# Reshaping a minibinder against a Methanofollis DGC domain protein

The binder covered a largely helical, strongly acidic surface of a DGC domain protein from Methanofollis. Glutamates and aspartates lay there among aliphatic side chains, exposed glycines and a tryptophan. All structures and binding outcomes here were computed, and none came from an experiment.

Target sequence: MAVETGCSCGCGGEGEGEGKKRIIFPCAGASNVGQLTNIAALELEDEGYGTFACTVKLAAGAAEMKEQCREADEIVVLDGCPNRCAATVAAAQGIEPDQAVVVSELGIETSHNFEISDEEIEIVLGAVWEGQGRGEKRAPHDHAGDCTCGCGRK

Starting binder, 91 residues: GLYGRNLSPDEEILSPFFRKLMKPLRRELASLPISPALAARIRQELFPSIREISAEFLRRGLVTPEIVSDEVIRRYAAEEKERIAELVRQN

Computed backbone of the complex, before any changes:
Amino acid sequence: MAVETGCSCGCGGEGEGEGKKRIIFPCAGASNVGQLTNIAALELEDEGYGTFACTVKLAAGAAEMKEQCREADEIVVLDGCPNRCAATVAAAQGIEPDQAVVVSELGIETSHNFEISDEEIEIVLGAVWEGQGRGEKRAPHDHAGDCTCGCGRK
Amino acid sequence: GLYGRNLSPDEEILSPFFRKLMKPLRRELASLPISPALAARIRQELFPSIREISAEFLRRGLVTPEIVSDEVIRRYAAEEKERIAELVRQN
């Protein structure tokens, strides 16, 4: 039975996330957690979560990259540490991520030791697939007009 | 060797097995209506068994993921998915 006839309210959609075009920007920073973002982006593309894209090209303001972001359904940023450099790059280009994950907040300790385990990779992949880092965008900001330049918290 | 990882020759062979075995389980966890903390705990409980199964594949001469049939992977995944369901019921 097409069991979604009366209940097809779109909560999961028929795409179930599969039809969403996601672009993934890893920070690829010089730390274990930064390198984990790049490894995770590769694995996420292989698994069909989204397309791994060049964060440096976005930072350079390349018009074609910004057009790809405009055509995408969701923007995902993966940062290694709380400095959130990939999120900062996206914000500088006027892009608000739909999902933003910080690897060090997943219990992986930051270091300049680049021995990265399979378990650490799985922790990051799991967090992304589980939807961690997705904020509630429907919460109204009563002063949104004043905050057109940023997150509106100030 | 590579991308920031110092893997022994055996680990280089086993890492793709680990990934291939974890993939269906990771997706199962993501589909469940459970908290991130519970999902993380269950994921970590799976790690030792996945390591052991991967090592057993190496010992039995199953040295690459391409050699291991999708049917074997599916049977293993079904057993571990049942273990996931049991862990969820207990919490």
């Amino acid at each position: 039975m097409a069991v979604e006839t009366g209940c097809s309210c779109g909560c999961g959609g028929e795409g179930e996330g599969e039809g969403k075009k996601r672009i993934i920007f890893p920070c690829a920073g010089a730390s274990n957690v930064g390198q984990l973002t790049n490894i995770a982006a590769l694995e996420l593309e292989d698994e069909g979560y989204g397309t791994f894209a060049c964060t440096v090209k976005l930072a350079a303001g390349a018009a074609e990259m910004k057009e790809q972001c405009r055509e995408a359904d969701e923007i995902v940023v993966l940062d290694g540490c709380p400095n959130r450099c990939a999120a900062t790059v996206a914000a500088a280009q006027g892009i608000e991520p739909d999902q933003a994950v910080v690897v060090s907040e997943l219990g992986i300790e930051t270091s300049h030791n680049f021995e990265i385990s399979d378990e650490e990779i799985e922790i990051v992949l799991g967090a992304v697939w589980e939807g961690q880092g997705r904020g509630e965008k429907r919460a109204p900001h009563d002063h949104a007009g004043d905050c057109t330049c940023g997150c509106g918290r100030k | 060797g590579l991308y920031g990882r110092n893997l022994s020759p055996d680990e280089e062979i086993l890492s793709p097995f680990f990934r291939k075995l974890m993939k269906p389980l990771r997706r199962e966890l993501a589909s469940l209506p459970i908290s991130p903390a519970l999902a993380a705990r269950i994921r970590q409980e799976l790690f030792p068994s996945i390591r052991e199964i991967s090592a057993e594949f190496l010992r039995r001469g199953l040295v690459t993921p391409e050699i291991v049939s999708d049917e074997v992977i599916r049977r293993y995944a079904a057993e571990e998915k049942e273990r996931i369901a049991e862990l969820v019921r207990q919490n």

The binder's first two helices and N-terminal loop faced the target. Every swap was made in the binder, and each mutant was compared with the parent sequence, meaning the best design up to that point.

## Mutant 1: K23G, A30M, F47M

With K23G, A30M and F47M, predicted affinity fell steeply. In the parent, K23 and A30 of helix 1 had rested on target E47 and W129/E130 respectively, while F47 of helix 2 covered target E119, E122 and I123. The mutant could not be placed reliably. Glycine may have weakened the helix, or either methionine may have fitted poorly.

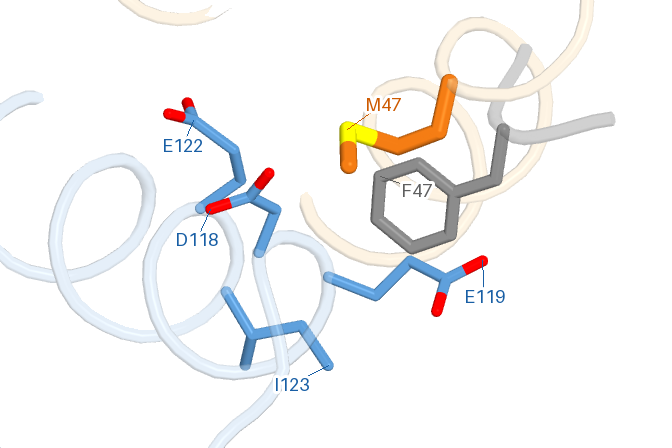
F47M near target D118, E119, E122 and I123, with the old side chain gray, the new one orange and the target's residues blue. These views use one predicted model apiece and draw its polar contacts as dashes; the description keeps to bonds found in a majority of the models.

## Mutant 2: F18R, R19A, F47D

The combination of F18R, R19A and F47D was far inferior by the score. Binder F18 in helix 1 had lain against target D118 and E119, and R19 had formed salt bridges with target D118 and E122. No dependable binding pose emerged. Removing R19's charge and putting aspartate among glutamates were both plausible liabilities.

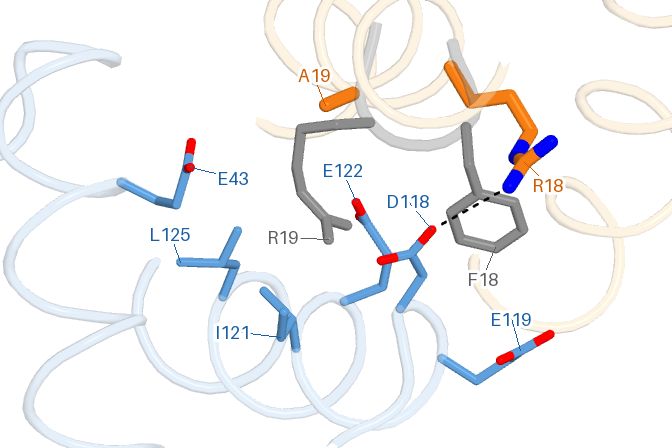
R19A and F18R beside target E43, D118, E119, I121 and E122.

## Mutant 3: L2N

Predicted affinity rose with L2N, which was carried forward. Neither residue at this loop position held a steady contact. Next door, binder Y3 traded its hydrogen bond to target Q35 for one to E43, and gained packing against target L42 and E43. The benefit may therefore have come indirectly, from a resettled loop.

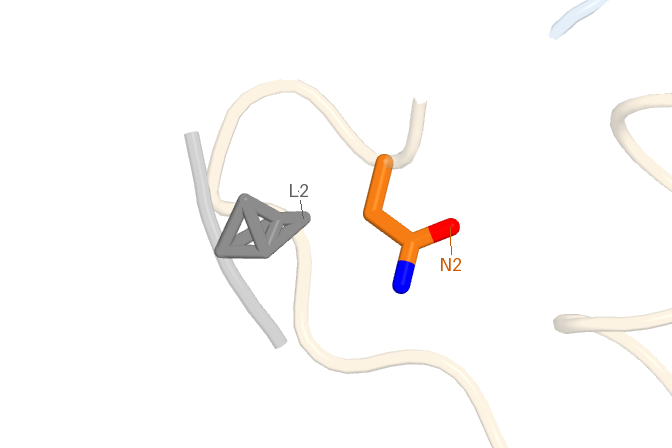
L2N, with no target residue close enough to draw.

## Mutant 4: K23R, P33D, P36F, E79R

K23R, P33D, P36F and E79R together were superior by the score and entered the parent sequence. Binder K23 had only leaned on target E47, whereas arginine formed salt bridges with E43, D46 and E47. In helix 2, F36 spread across target E130, G131 and Q132, where proline had reached only Q132. Binder R19 lost its bridge to target E122.

Positions 33 (a loop) and 79 (helix 4) made no lasting contact, though R79 raised the net positive charge. No one swap could be credited.

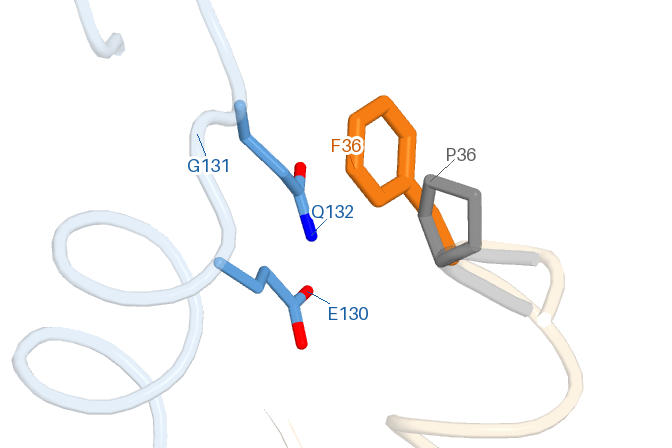
P36F alongside target E130, G131 and Q132.

## Mutant 5: R26V, R27M, F47Y

R26V, R27M and F47Y lowered predicted affinity. Binder R26 in helix 1 had bridged target E47 and E122 and lain along L125 and W129, but valine reached only target G126. Methionine at 27 stayed on target W129 while losing arginine's hydrogen bond to the target E47 backbone. Binder Y47 kept the ring's packing and added a hydrogen bond to the target I123 backbone. The pose shifted, and the lost arginine contacts probably outweighed that new bond.

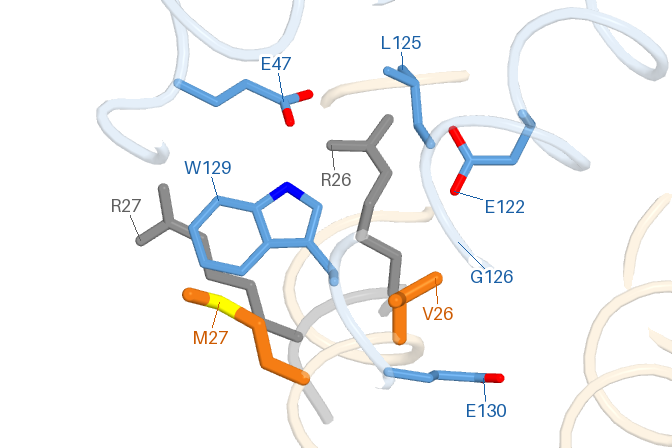
R26V and R27M among target E47, E122, L125, G126 and W129.

## Mutant 6: E82R

E82R left predicted affinity about level and was not kept. Neither side chain at this helix 4 position engaged the target. Added positive charge away from the interface seemed insufficient by itself, even opposite an acidic surface.

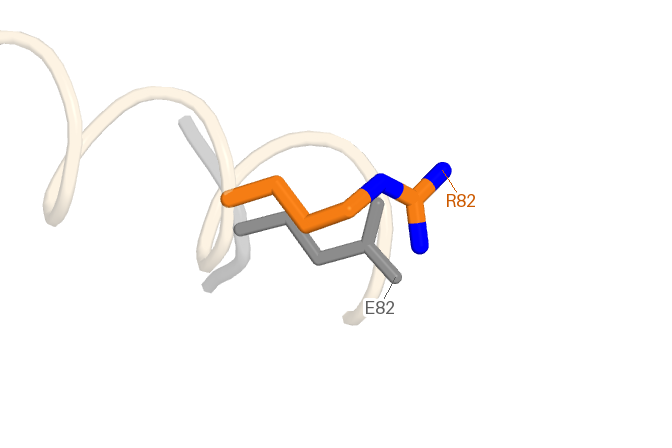
E82R, with no target residue within drawing range.

## Mutant 7: R23K

Reverting with R23K made little difference to the score, so arginine stayed. Lysine still lay against target E47 but lost the salt bridges to E43, D46 and E47. Those bridges were apparently dispensable, perhaps because exposed ion pairs compete with water, and they were unlikely to explain mutant 4's gain alone.

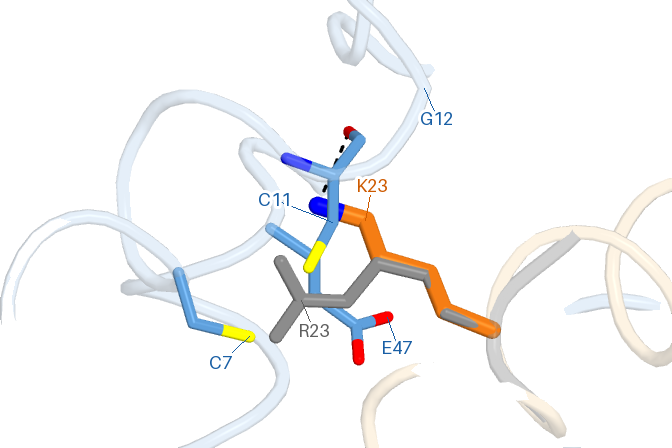
R23K with target C7, C11, G12 and E47.

## Mutant 8: F36L

By the score, F36L was on a par with the parent, which kept phenylalanine. Leucine held on to target E130 and Q132 but not G131, and binder A39 settled against target E130. A sizeable nonpolar side chain seemed to serve here without being aromatic.

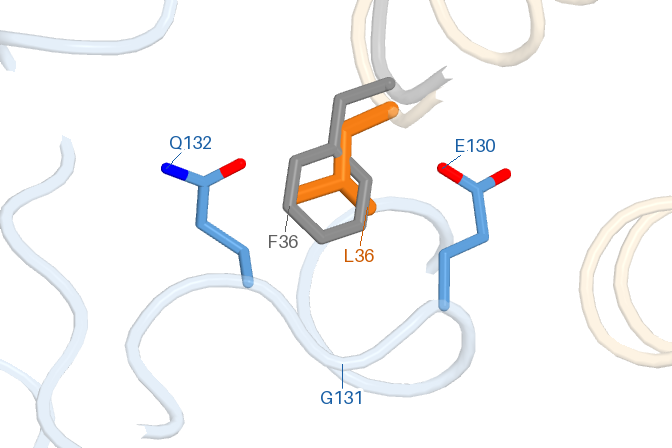
F36L next to target E130, G131 and Q132.

## Mutant 9: R26Y

Predicted affinity dropped sharply with R26Y. Tyrosine packed against target E122, L125, G126 and W129 and hydrogen-bonded to E122, but the salt bridges to E47 and E122 were gone. Binder R43 also slipped off target E122 and I123. This single swap suggested that ample packing could not replace a flexible, positive side chain between two glutamates.

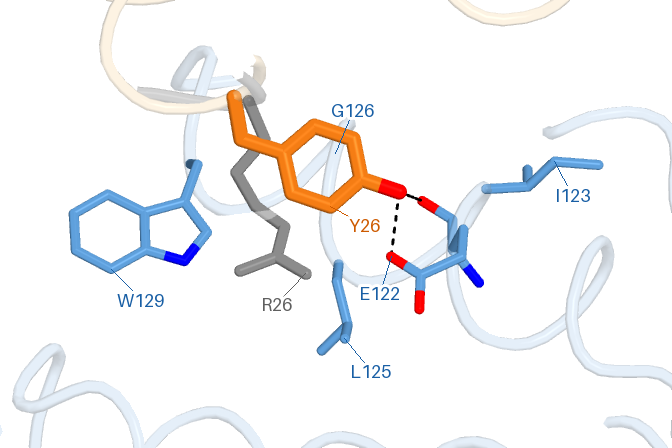
R26Y amid target E122, I123, L125, G126 and W129.

## Mutant 10: R27K, A39V, R43E

A mutant bearing R27K, A39V and R43E scored as far inferior. Lysine lost R27's hydrogen bond to the target E47 backbone and only grazed target W129. In helix 2, V39 made firmer contact with target E130 than alanine had. Binder R43 had bridged that glutamate and lain across target E122, I123 and G126, while its replacement merely brushed G126. The charge reversal was a likely contributor, though it was not tested alone.

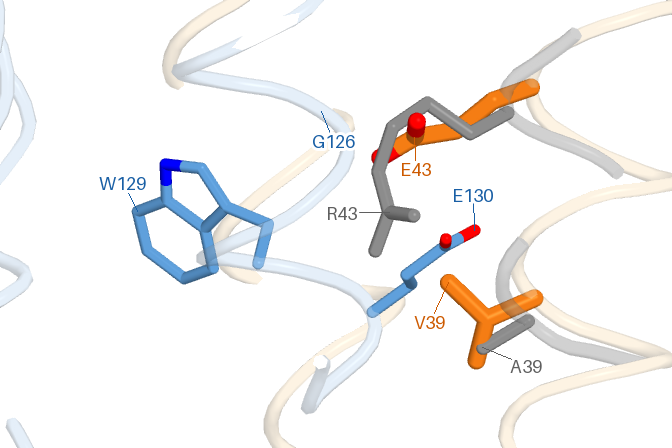
R43E and A39V facing target G126, W129 and E130.

## Mutant 11: S15N

S15N was inferior by the score. Like serine, asparagine at this helix 1 position hydrogen-bonded to target D118, and it added packing there. The contacts did not explain the loss, though serine's small size may have suited the spot.

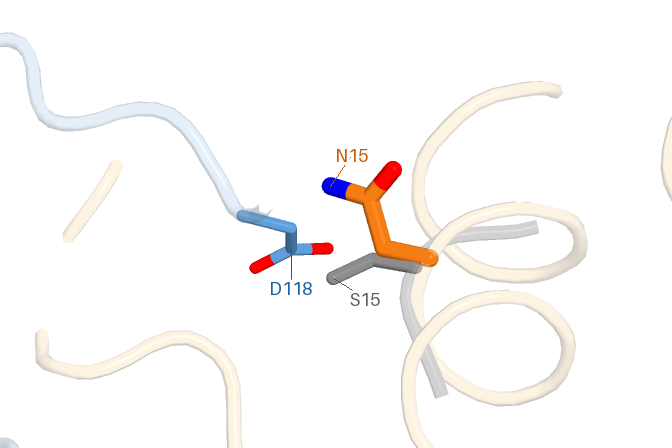
S15N beside target D118.

## Mutant 12: Y3F, R5H, S15H, F18L

Combining Y3F, R5H, S15H and F18L brought a large fall in predicted affinity. Binder Y3 had packed on target I39 and L42 and hydrogen-bonded to E43, while R5 had bridged target D118 and bonded to the I116 backbone. Neither replacement held the target, plausibly for want of the hydroxyl and the charge.

In a shifted pose, binder H15 hydrogen-bonded to target E43 and D118, and L18 kept contact with D118 but not E119. The new bonds apparently did not make up for the released loop.

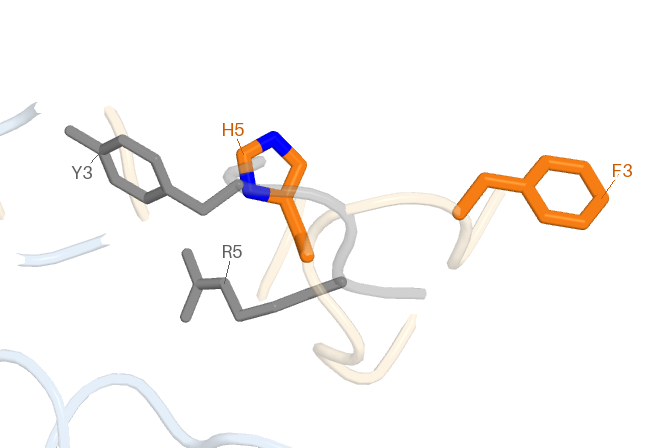
Y3F and R5H, with no target residue near enough to show.

## Mutant 13: F18R

On its own, F18R left the score essentially unchanged and was set aside. Packing on target D118 and E119 gave way to a salt bridge with D118. The pose moved, bringing binder E11 close to that same aspartate, so repulsion may have offset the gain. This pointed toward R19A or F47D as the source of mutant 2's loss, although the parent had changed since.

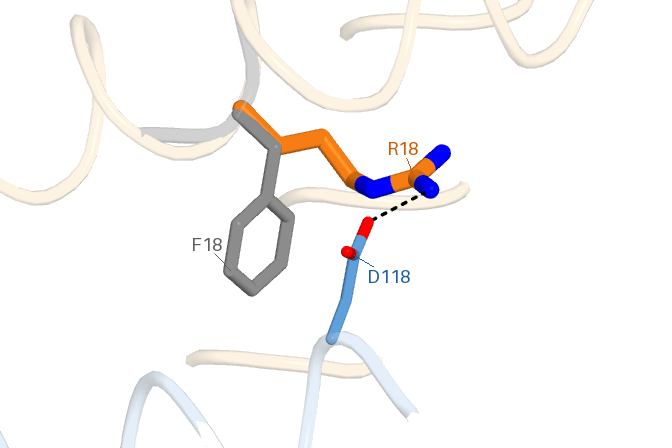
F18R near target D118.

## Mutant 14: R19Y, F36Y, A39G, R51K

Predicted affinity was much lower with R19Y, F36Y, A39G and R51K. Tyrosine at 19 exchanged salt bridges to target E43 and D118 for a hydrogen bond to D118 and packing on D118 and I121. In helix 2, K51 bridged target E119 but, unlike arginine, not D118. Binder Y36 added hydrogen bonds to the target backbone at E130 and G131, and G39, like alanine, hardly met target E130. Weaker charge pairing or a glycine-loosened helix could each have contributed.

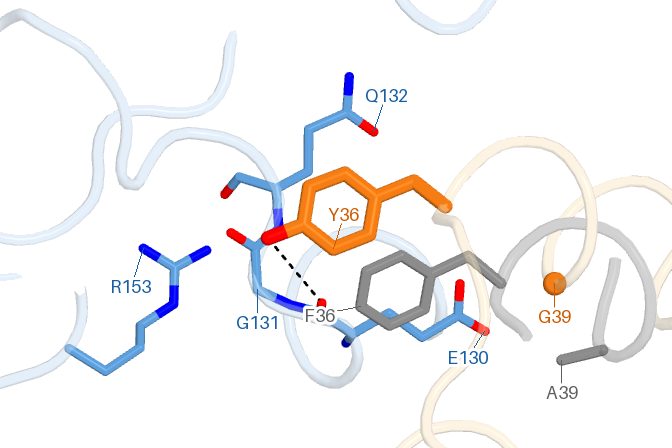
F36Y and A39G near target E130, G131, Q132 and R153.

## Mutant 15: S15R, R19E, F36W, R51Y

The set S15R, R19E, F36W and R51Y proved far inferior by the score. Binder R15 turned serine's hydrogen bond with target D118 into a salt bridge, and W36 bonded to the target E130 backbone and reached K137. However, binder E19 put a negative charge near target E43, formerly arginine's partner, and Y51 lay on target E119 without either of R51's bridges. The pose shifted, and poorer charge matching was a plausible cause of the loss.

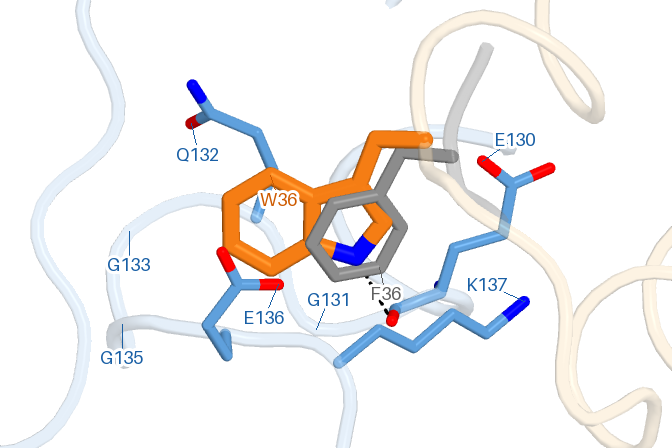
F36W along target E130, G131, Q132 and K137.

## Mutant 16: P48K, P65E, E82R

P48K, P65E and E82R raised predicted affinity and were adopted. None of these positions, in helices 2, 3 and 4, held the target before or after. Binder F18 gained packing on target E122, while R19 and R51 lost their bridges to target D118, so the contacts offered no clear explanation. As E82R alone had been neutral, replacing the prolines may have helped by regularizing the helices.

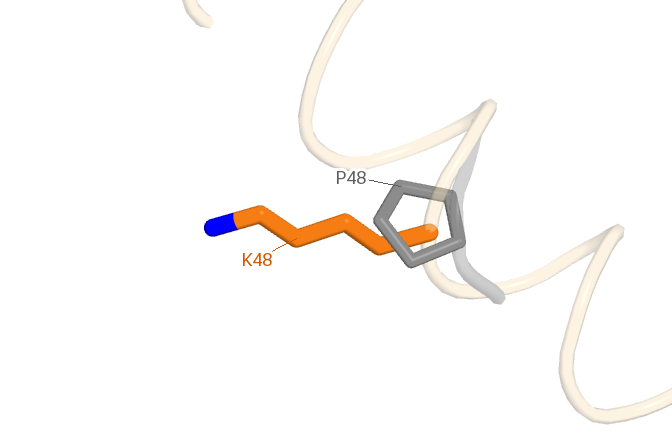
P48K, with no target residue close enough to appear.

## Mutant 17: F18W, R26E, R27E, D33E

With F18W, R26E, R27E and D33E, predicted affinity fell far below the parent's. Binder F18 had covered target D118, E119 and E122, while D33 had no steady partner. Binder R26 had bridged target E47 and E122, and R27 had held the target E47 backbone and W129. No trustworthy pose was found, plausibly because two new glutamates faced an acidic patch.

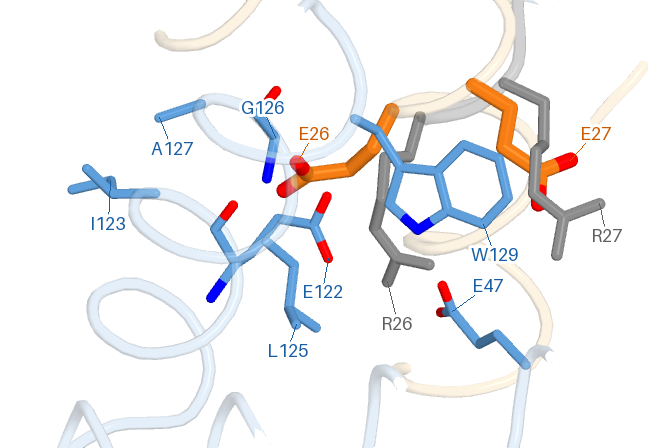
R26E and R27E, laid onto the parent's pose, near target E47, E122, L125, G126 and W129.

## The best design

Mutant 16 was the best overall, far superior to the start by the score, with a confidently predicted interface. It carried L2N, K23R, P33D, P36F, P48K, P65E, E79R and E82R. In its model, the backbone of binder L32 and I34 also hydrogen-bonded to target R153.

Final sequence: GNYGRNLSPDEEILSPFFRKLMRPLRRELASLDISFALAARIRQELFKSIREISAEFLRRGLVTEEIVSDEVIRRYAAREKRRIAELVRQN

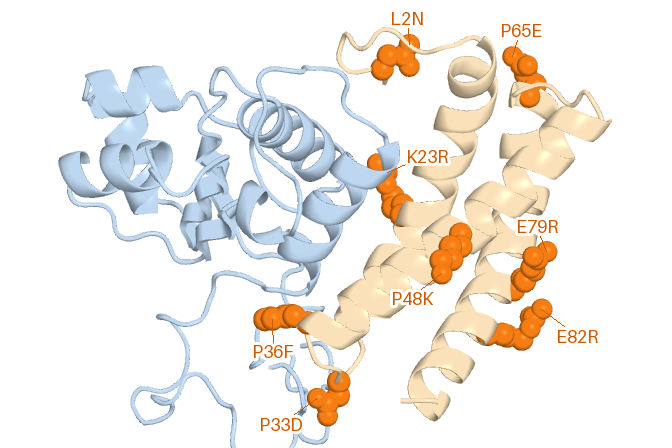
The final complex, with the target pale blue, the binder pale orange and side chains that differ from the start as orange spheres.

## What the target wanted from a binder

The predictions favored long, positive side chains that both paired with the target's acids and lay along its surface. The clearest case was binder R26, between target E47 and E122. With evidence only from combined swaps, they also favored keeping R5 at target D118, R19 nearby, R27 on W129, R43 at E130 and R51 at E119.

Around these, the favored pattern had binder Y3 on target I39, L42 and E43, small S15 at target D118, and F47 over target E119, E122 and I123. Other binder positions were more forgiving: 18 took phenylalanine or arginine, 23 lysine or arginine, and 36 phenylalanine or leucine. Replacing prolines within the helices accompanied gains but was never tested in isolation.

The predictions argued against tyrosine at binder position 26, enlarging S15, and combinations that put acids at binder positions 19, 26, 27, 43 or 47. Extra hydrogen bonds or salt bridges in a model did not reliably raise predicted affinity.